# Questions and Answers on a Minibinder for a Bacterial Cold Shock Protein

The target is a cold shock protein from bacteria; the sequence shown may be one domain of it. Every effect described here rests on how a structure prediction model scores the interface, so structures and outcomes alike are computed, not measured.

Target sequence: MAVFLHSGCRTSGQNLREERKREAMPEGKVKWFNEQKGFGFIEKDEGGDVFVHYSAIQSSGFKTLYEGQRVSFEVQTGQKGPAAVNVKPI

Starting binder, the first baseline: SELARRAIRRIAREAARRGLSYREFSRRPSPRYMREYAEILSSDDFEDFIILFLQLLEAMRERERRAAQ

The predicted pose of the binder on its target:
Amino acid sequence: MAVFLHSGCRTSGQNLREERKREAMPEGKVKWFNEQKGFGFIEKDEGGDVFVHYSAIQSSGFKTLYEGQRVSFEVQTGQKGPAAVNVKPI
Amino acid sequence: SELARRAIRRIAREAARRGLSYREFSRRPSPRYMREYAEILSSDDFEDFIILFLQLLEAMRERERRAAQ
Repeated sequence: MAVFLHSGCRTSGQNLREERKREAMPEGKVKWFNEQKGFGFIEKDEGGDVFVHYSAIQSSGFKTLYEGQRVSFEVQTGQKGPAAVNVKPI
Repeated sequence: SELARRAIRRIAREAARRGLSYREFSRRPSPRYMREYAEILSSDDFEDFIILFLQLLEAMRERERRAAQ
């Protein structure tokens, strides 16, 4: 945990936010993801699985995940049940 | 969706017939079922299928927890 804040230094768009959210954010590993349909699920480190839609992926470019990718996320309960939101590669 | 519910019931019957544990079922059958149903179902039906499939996994996991008492 040695992320520095530097005056005048370019930071990634995630450094400060990830540090502020780190203690509250679950982590896991992508178990499966279908790029064409845009859905998949993540195996949570705490146990169990959670649904993920591609629109929840926080990526500057290509919104996809690959099997085995480590991610951080939040769980939001909607009318269809729990789903991962704010999904970020780590 | 009725198609998603029918698909999940069929999968659950097969898992029960084969005597699959949660770990066996979640590891081996999941990628095959996902590919198979991704080609057959509309995007809306496939979303419902994924959600119901995760509910099935949780139910199997919970049942095994209780049985281990």

## 1. P31L

What happens when the proline at binder position 31, in helix 2, becomes leucine?

Prediction: P31L comes out ahead of the baseline. P31 makes only slight contact with the target's W32, while L31 rests firmly against it. Elsewhere, S26 gains a backbone H-bond to K31 and I51 gains contact with F51. A likely reason is that leucine offers the tryptophan a larger greasy surface. L31 is carried forward in the new baseline.

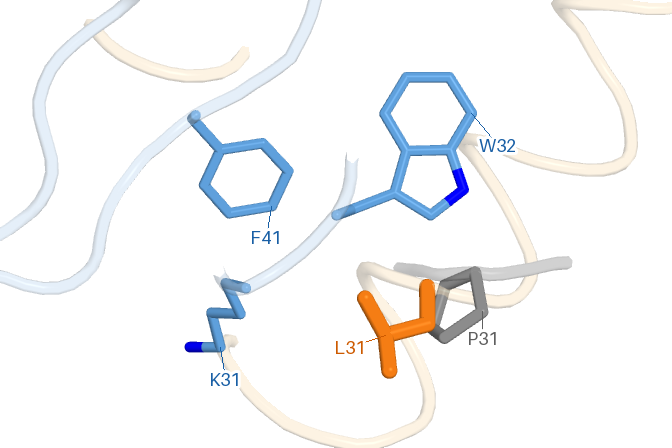
P31L, with the old side chain gray, the new one orange and the target's K31, W32 and F41 blue. These views use one predicted model apiece and draw its polar contacts as dashes; only those that persist from model to model count as bonds in the text.

## 2. S26R

Can S26, also in helix 2, be exchanged for the long, positively charged arginine?

Prediction: S26R is predicted to bind worse. The backbone H-bond to the target's K31 survives, and R26 adds salt bridges to E43 and D49. But it also brings a positive charge close to K31, and Y22 loses its H-bond to D49. The new salt bridges probably don't repay that disturbance. The baseline keeps S26.

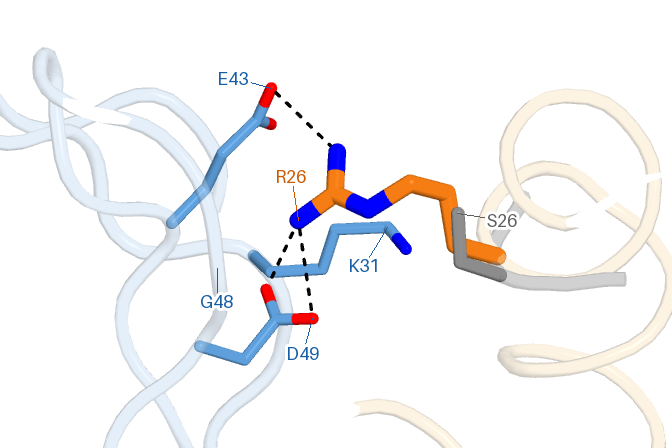
S26R, with the target's K31, E43, G48 and D49.

## 3. L31F and I51V

What if L31 in helix 2 becomes phenylalanine while I51 in helix 3 becomes valine?

Prediction: this variant falls far behind the baseline. F31 still covers the target's W32 and adds K31, but V51 keeps only K80 and loses F51. I50 gains F41, while Y22 loses its H-bond to D49 and R61 its contact with G48. Valine's smaller size may explain the lost F51 contact, yet the two replacements can't be judged separately. Both are dropped.

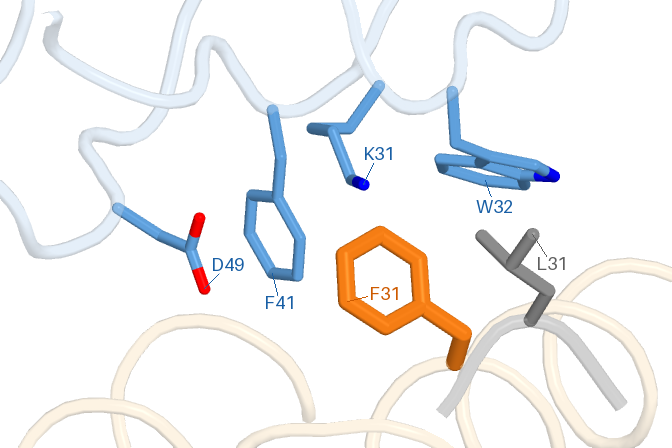
L31F, with the target's K31, W32, F41 and D49.

## 4. A38Y

Is there room for tyrosine in place of A38, near the end of helix 2?

Prediction: A38Y is strongly disfavored by the calculation. A38 touches the target's W32 and makes a backbone H-bond to K37; for Y38, the model finds no position it can trust. Tyrosine is far bulkier than alanine, so crowding is a reasonable inference. A38 stays in the baseline.

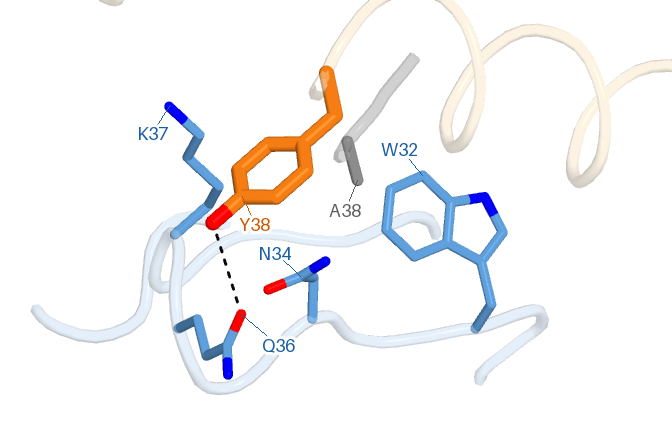
A38Y, with the target's W32, N34, Q36 and K37.

## 5. I50V and L54I

How does helix 3 respond when I50 becomes valine and L54 becomes isoleucine?

Prediction: the pair is predicted to bind more tightly than the baseline. I50 touches only the target's F51, whereas V50 reaches W32, F39 and F51. I54 keeps F41 and F51, gains D49 and gives up V50 of the target. S43 gains an H-bond to K37, as A38 and L41 lose their backbone H-bonds to it. Both new side chains remain greasy, which plausibly suits the aromatic surface, but the gain belongs to the pair. Both enter the new baseline.

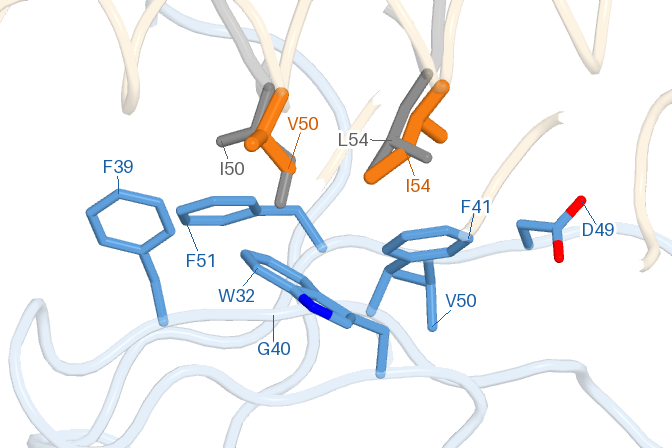
I50V and L54I, with the target's W32, F39, G40, F41, D49, V50 and F51.

## 6. E47M and L57H

Can helix 3 take methionine for E47 together with histidine for L57?

Prediction: this variant is predicted to bind much more weakly. In the baseline, E47 lies against the target's F39 and F51, and L57 against D49. Neither M47 nor H57 settles into a reliable modelled position. E47 also formed a salt bridge with K80 in the starting design, so losing its negative charge may matter, though the pair doesn't show which replacement does the harm. The baseline is unchanged.

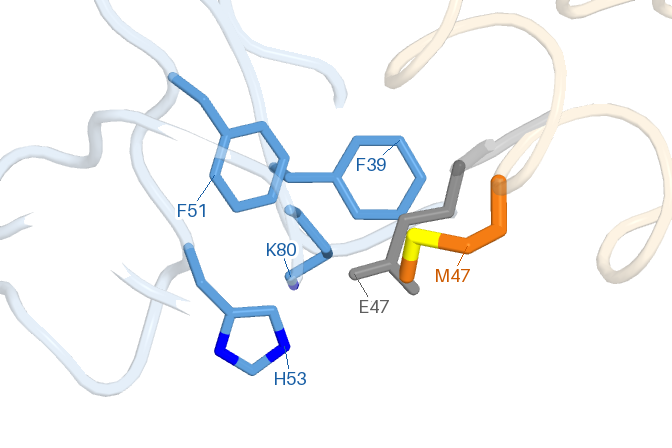
E47M, with the target's F39, F51, H53 and K80.

## 7. S26R on the newer baseline

Does S26R fare differently now that V50 and I54 are in place?

Prediction: S26R comes out far behind. R26 again forms salt bridges with the target's E43 and D49, again sits near the like-charged K31, and again accompanies the loss of Y22's H-bond to D49. This time S43 also loses its H-bond to K37. As before, the added charge probably disturbs more than it contributes. S26 remains.

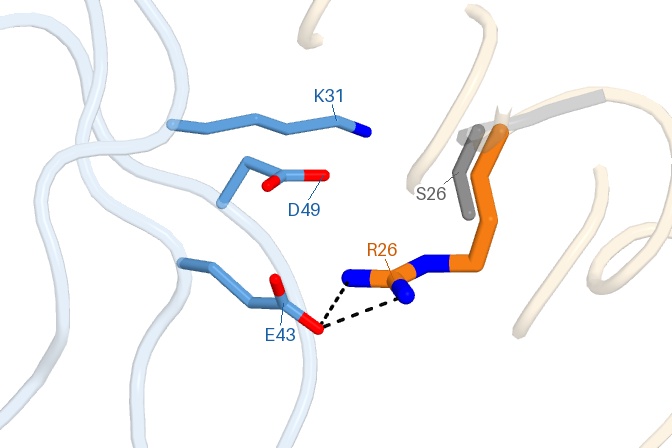
S26R, with the target's K31, E43 and D49.

## 8. E47W

What if E47 in helix 3 is replaced, on its own, by the large aromatic tryptophan?

Prediction: E47W is heavily disfavored by the calculation. E47's contacts with the target's F39 and F51 give way to a side chain with no dependable placement. Tryptophan is both bulkier and uncharged, and either property could be at fault. E47 stays.

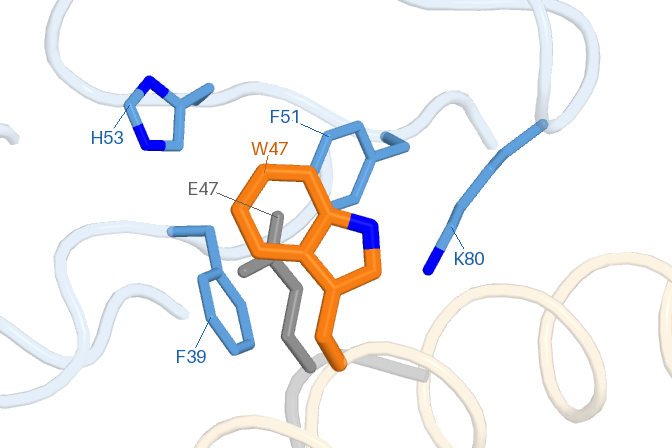
E47W, with the target's F39, F51, H53 and K80.

## 9. L57I

Will isoleucine do the job of L57, farther along helix 3?

Prediction: L57I is predicted to bind far worse than the baseline. L57 rests against the target's D49, which I57 only grazes. Three other contacts vanish: Y22's H-bond to D49, S43's H-bond to K37 and V50's contact with W32. Leucine and isoleucine match in size and greasiness, so the difference probably lies in side-chain shape. L57 is retained.

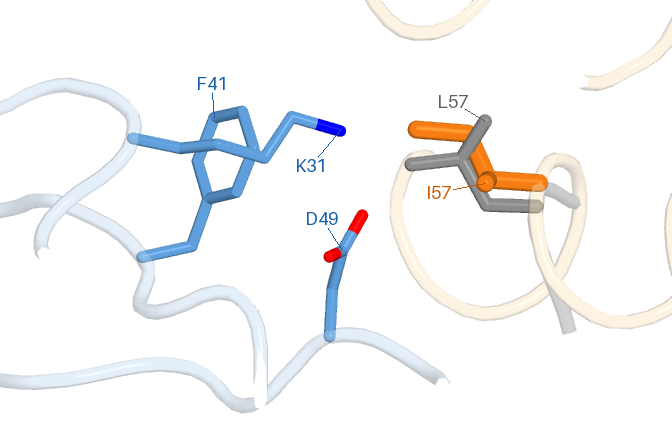
L57I, with the target's K31, F41 and D49.

## 10. R27K and E58L

What follows from lysine for R27 in helix 2 and leucine for E58 in helix 3?

Prediction: the variant lands far behind the baseline. Position 27 has no steady target contact before or after. E58 only brushes the target's G48 and D49, and L58 sits more firmly on G48. That apparent gain doesn't account for the result; the contacts leave it unexplained. Neither replacement is kept.

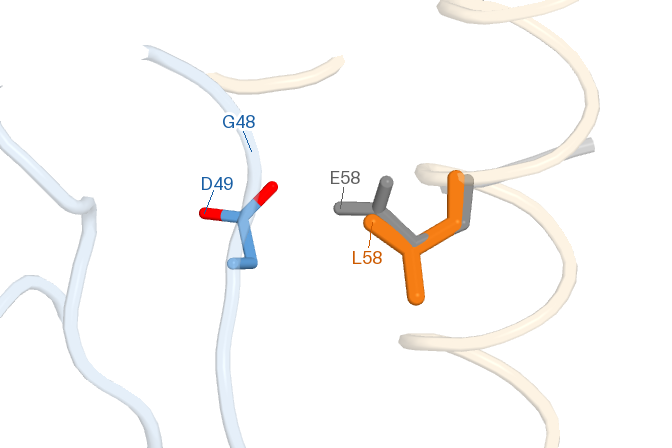
E58L, with the target's G48 and D49.

## 11. M34V and L57G

Can M34 in helix 2 shrink to valine while L57 in helix 3 shrinks to glycine?

Prediction: this variant is very much disfavored. V34 still touches the target's W32 and F41, but G57, with no side chain to offer, loses D49. R35 gains a salt bridge with E67, while Y22, S43 and V50 lose their contacts with D49, K37 and W32. The missing side chain at 57 is a plausible contributor, though M34V may share the blame. The baseline stands.

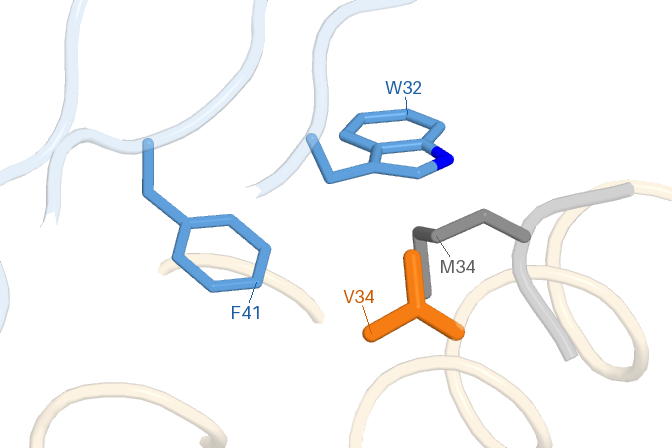
M34V, with the target's W32 and F41.

## 12. R27Y and E47W

How does E47W fare when R27 in helix 2 also becomes tyrosine?

Prediction: the double variant is predicted to bind far more weakly. R27 has no steady target contact to lose, but E47 again gives up the target's F39 and F51. Neither Y27 nor W47 is placed with confidence. The loss of E47's charge, or the added bulk, may again be a problem; the effect of R27Y can't be separated. Both positions revert.

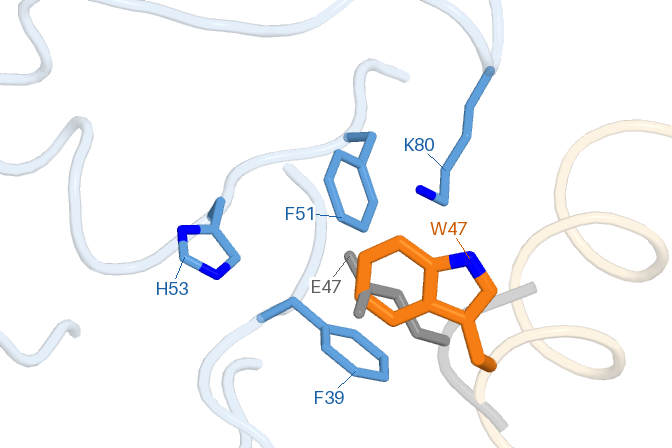
E47W, with the target's F39, F51, H53 and K80.

## 13. Y22H

Can histidine stand in for Y22, early in helix 2?

Prediction: Y22H comes out behind. Y22 makes an H-bond to the target's D49; H22 makes only glancing contact with that residue. Histidine is also polar and aromatic, but it is smaller, and may simply not replace the tyrosine's H-bond. Y22 is kept.

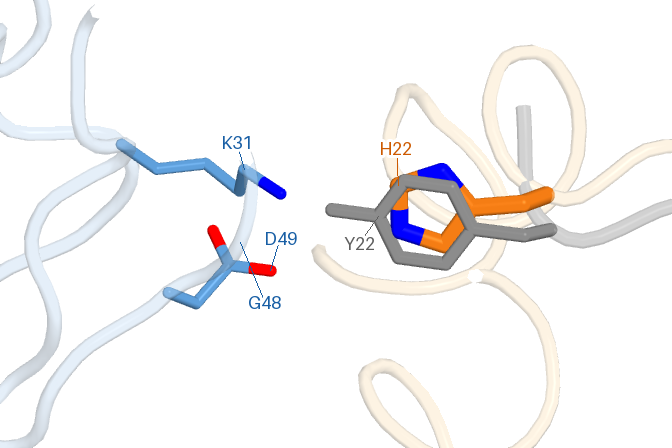
Y22H, with the target's K31, G48 and D49.

## 14. F46M

What does exchanging the aromatic F46, at the start of helix 3, for methionine do?

Prediction: F46M is favored by the calculation over the baseline. M46 touches the same target residues as F46: W32, K37 and F39. Around it, L31 gains K31 and L41 regains a backbone H-bond to K37, while S43 loses its H-bond to K37 and V50 its contact with W32. Methionine's flexible, greasy side chain may fit this mixed surface more easily. M46 joins the new baseline.

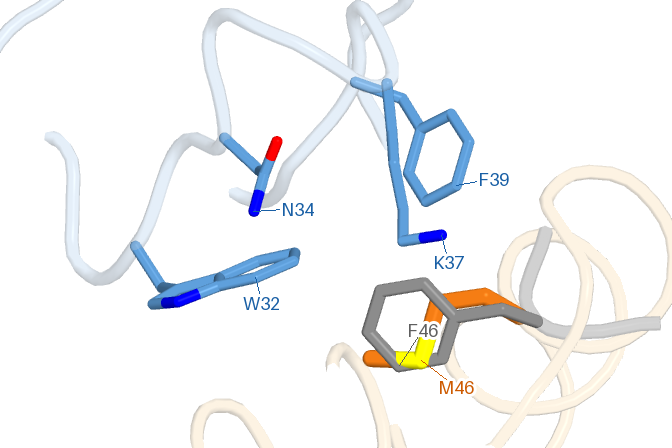
F46M, with the target's W32, N34, K37 and F39.

## 15. S30I

Would S30, in helix 2 without steady target contact, do better as isoleucine?

Prediction: S30I is predicted to bind much worse. I30 gains contact with the target's K31 and F41, while neighboring L31 loses K31. The bulkier side chain may interfere with L31, but the contacts offer only a partial explanation. S30 stays.

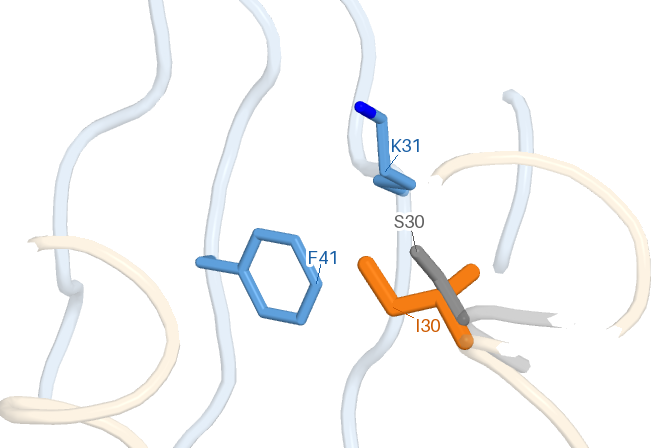
S30I, with the target's K31 and F41.

## 16. E39G

Does it matter if E39, at the end of helix 2, becomes glycine?

Prediction: E39G finishes about level with the baseline. Neither residue has steady target contact, which plausibly explains the small effect. F53 of the binder gains contact with the target's F41, without a visible benefit. E39 is retained.

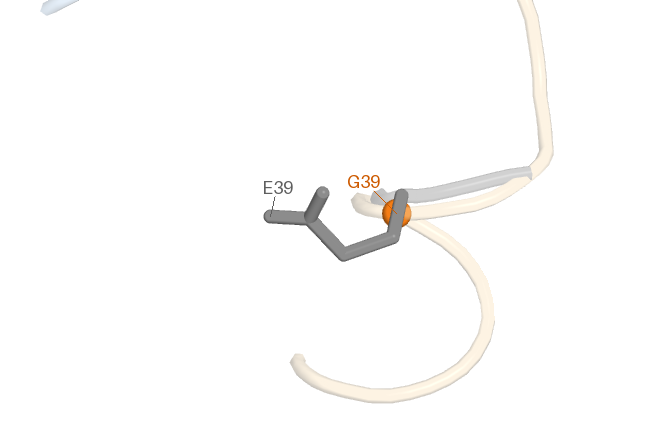
E39G, with no target residue close enough to be drawn.

## 17. S26R and L41F

What if S26R returns, now paired with phenylalanine for L41 in the loop after helix 2?

Prediction: the pair is predicted to bind more weakly. S26 only lightly touches the target's K31 here; R26 gains a backbone H-bond to it and salt bridges with E43 and D49. The binder's F41 preserves L41's backbone H-bond to K37. Y22 once more loses its H-bond to D49, a loss that accompanies every S26R variant and may help explain them. L41F's own effect is unknown. Neither replacement is adopted.

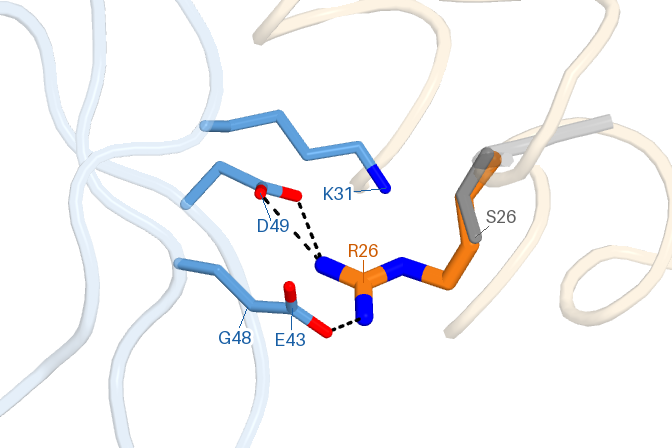
S26R, with the target's K31, E43, G48 and D49.

## 18. L20I and S30I

Does S30I behave differently alongside L20I, in the loop before helix 2?

Prediction: this variant comes out behind the baseline. Position 20 has no steady target contact in either form. I30 gains the target's F41, but L31 again loses K31. As with S30I alone, added greasy bulk may cost more than its contact returns. The baseline is unchanged.

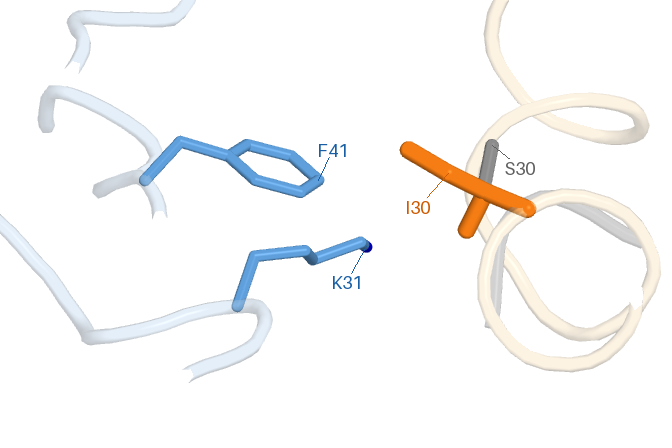
S30I, with the target's K31 and F41.

## The final design

The best design overall is the baseline reached with F46M. It carries P31L, I50V, L54I and F46M, and is predicted to bind far better than the starting binder.

Final binder: SELARRAIRRIAREAARRGLSYREFSRRPSLRYMREYAEILSSDDMEDFVILFIQLLEAMRERERRAAQ

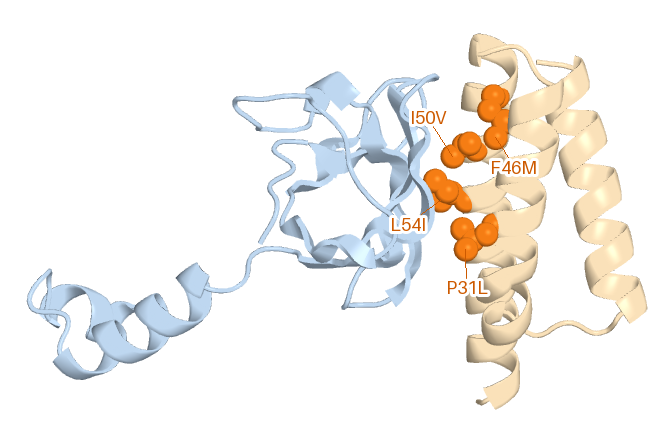
The whole final complex, with the target pale blue, the binder pale orange and the side chains that differ from the start as orange spheres.

## What does this target want from a binder?

The predictions favor a greasy surface over the target's W32, F39, F41 and F51, with polar contacts at its rim. Leucine at 31 and methionine at 46 each help alone. Valine at 50 and isoleucine at 54 help as a pair. M34 covers W32 and F41, but its only replacement came with L57G, so its importance is uncertain.

Position 57 favors leucine: even isoleucine is costly. Position 38 favors something small, as tyrosine fares badly. At 47, glutamate touches F39 and F51 and pairs with K80; tryptophan alone is strongly disfavored, and methionine fails in company with L57H. Tyrosine at 22 is worth keeping for its H-bond to D49.

Avoid arginine at 26, despite its salt bridges, and isoleucine at 30, despite its new contacts: extra contacts don't guarantee a better prediction. Position 39 tolerates glycine. Positions 27 and 58 remain open questions, because their replacements were never tried alone.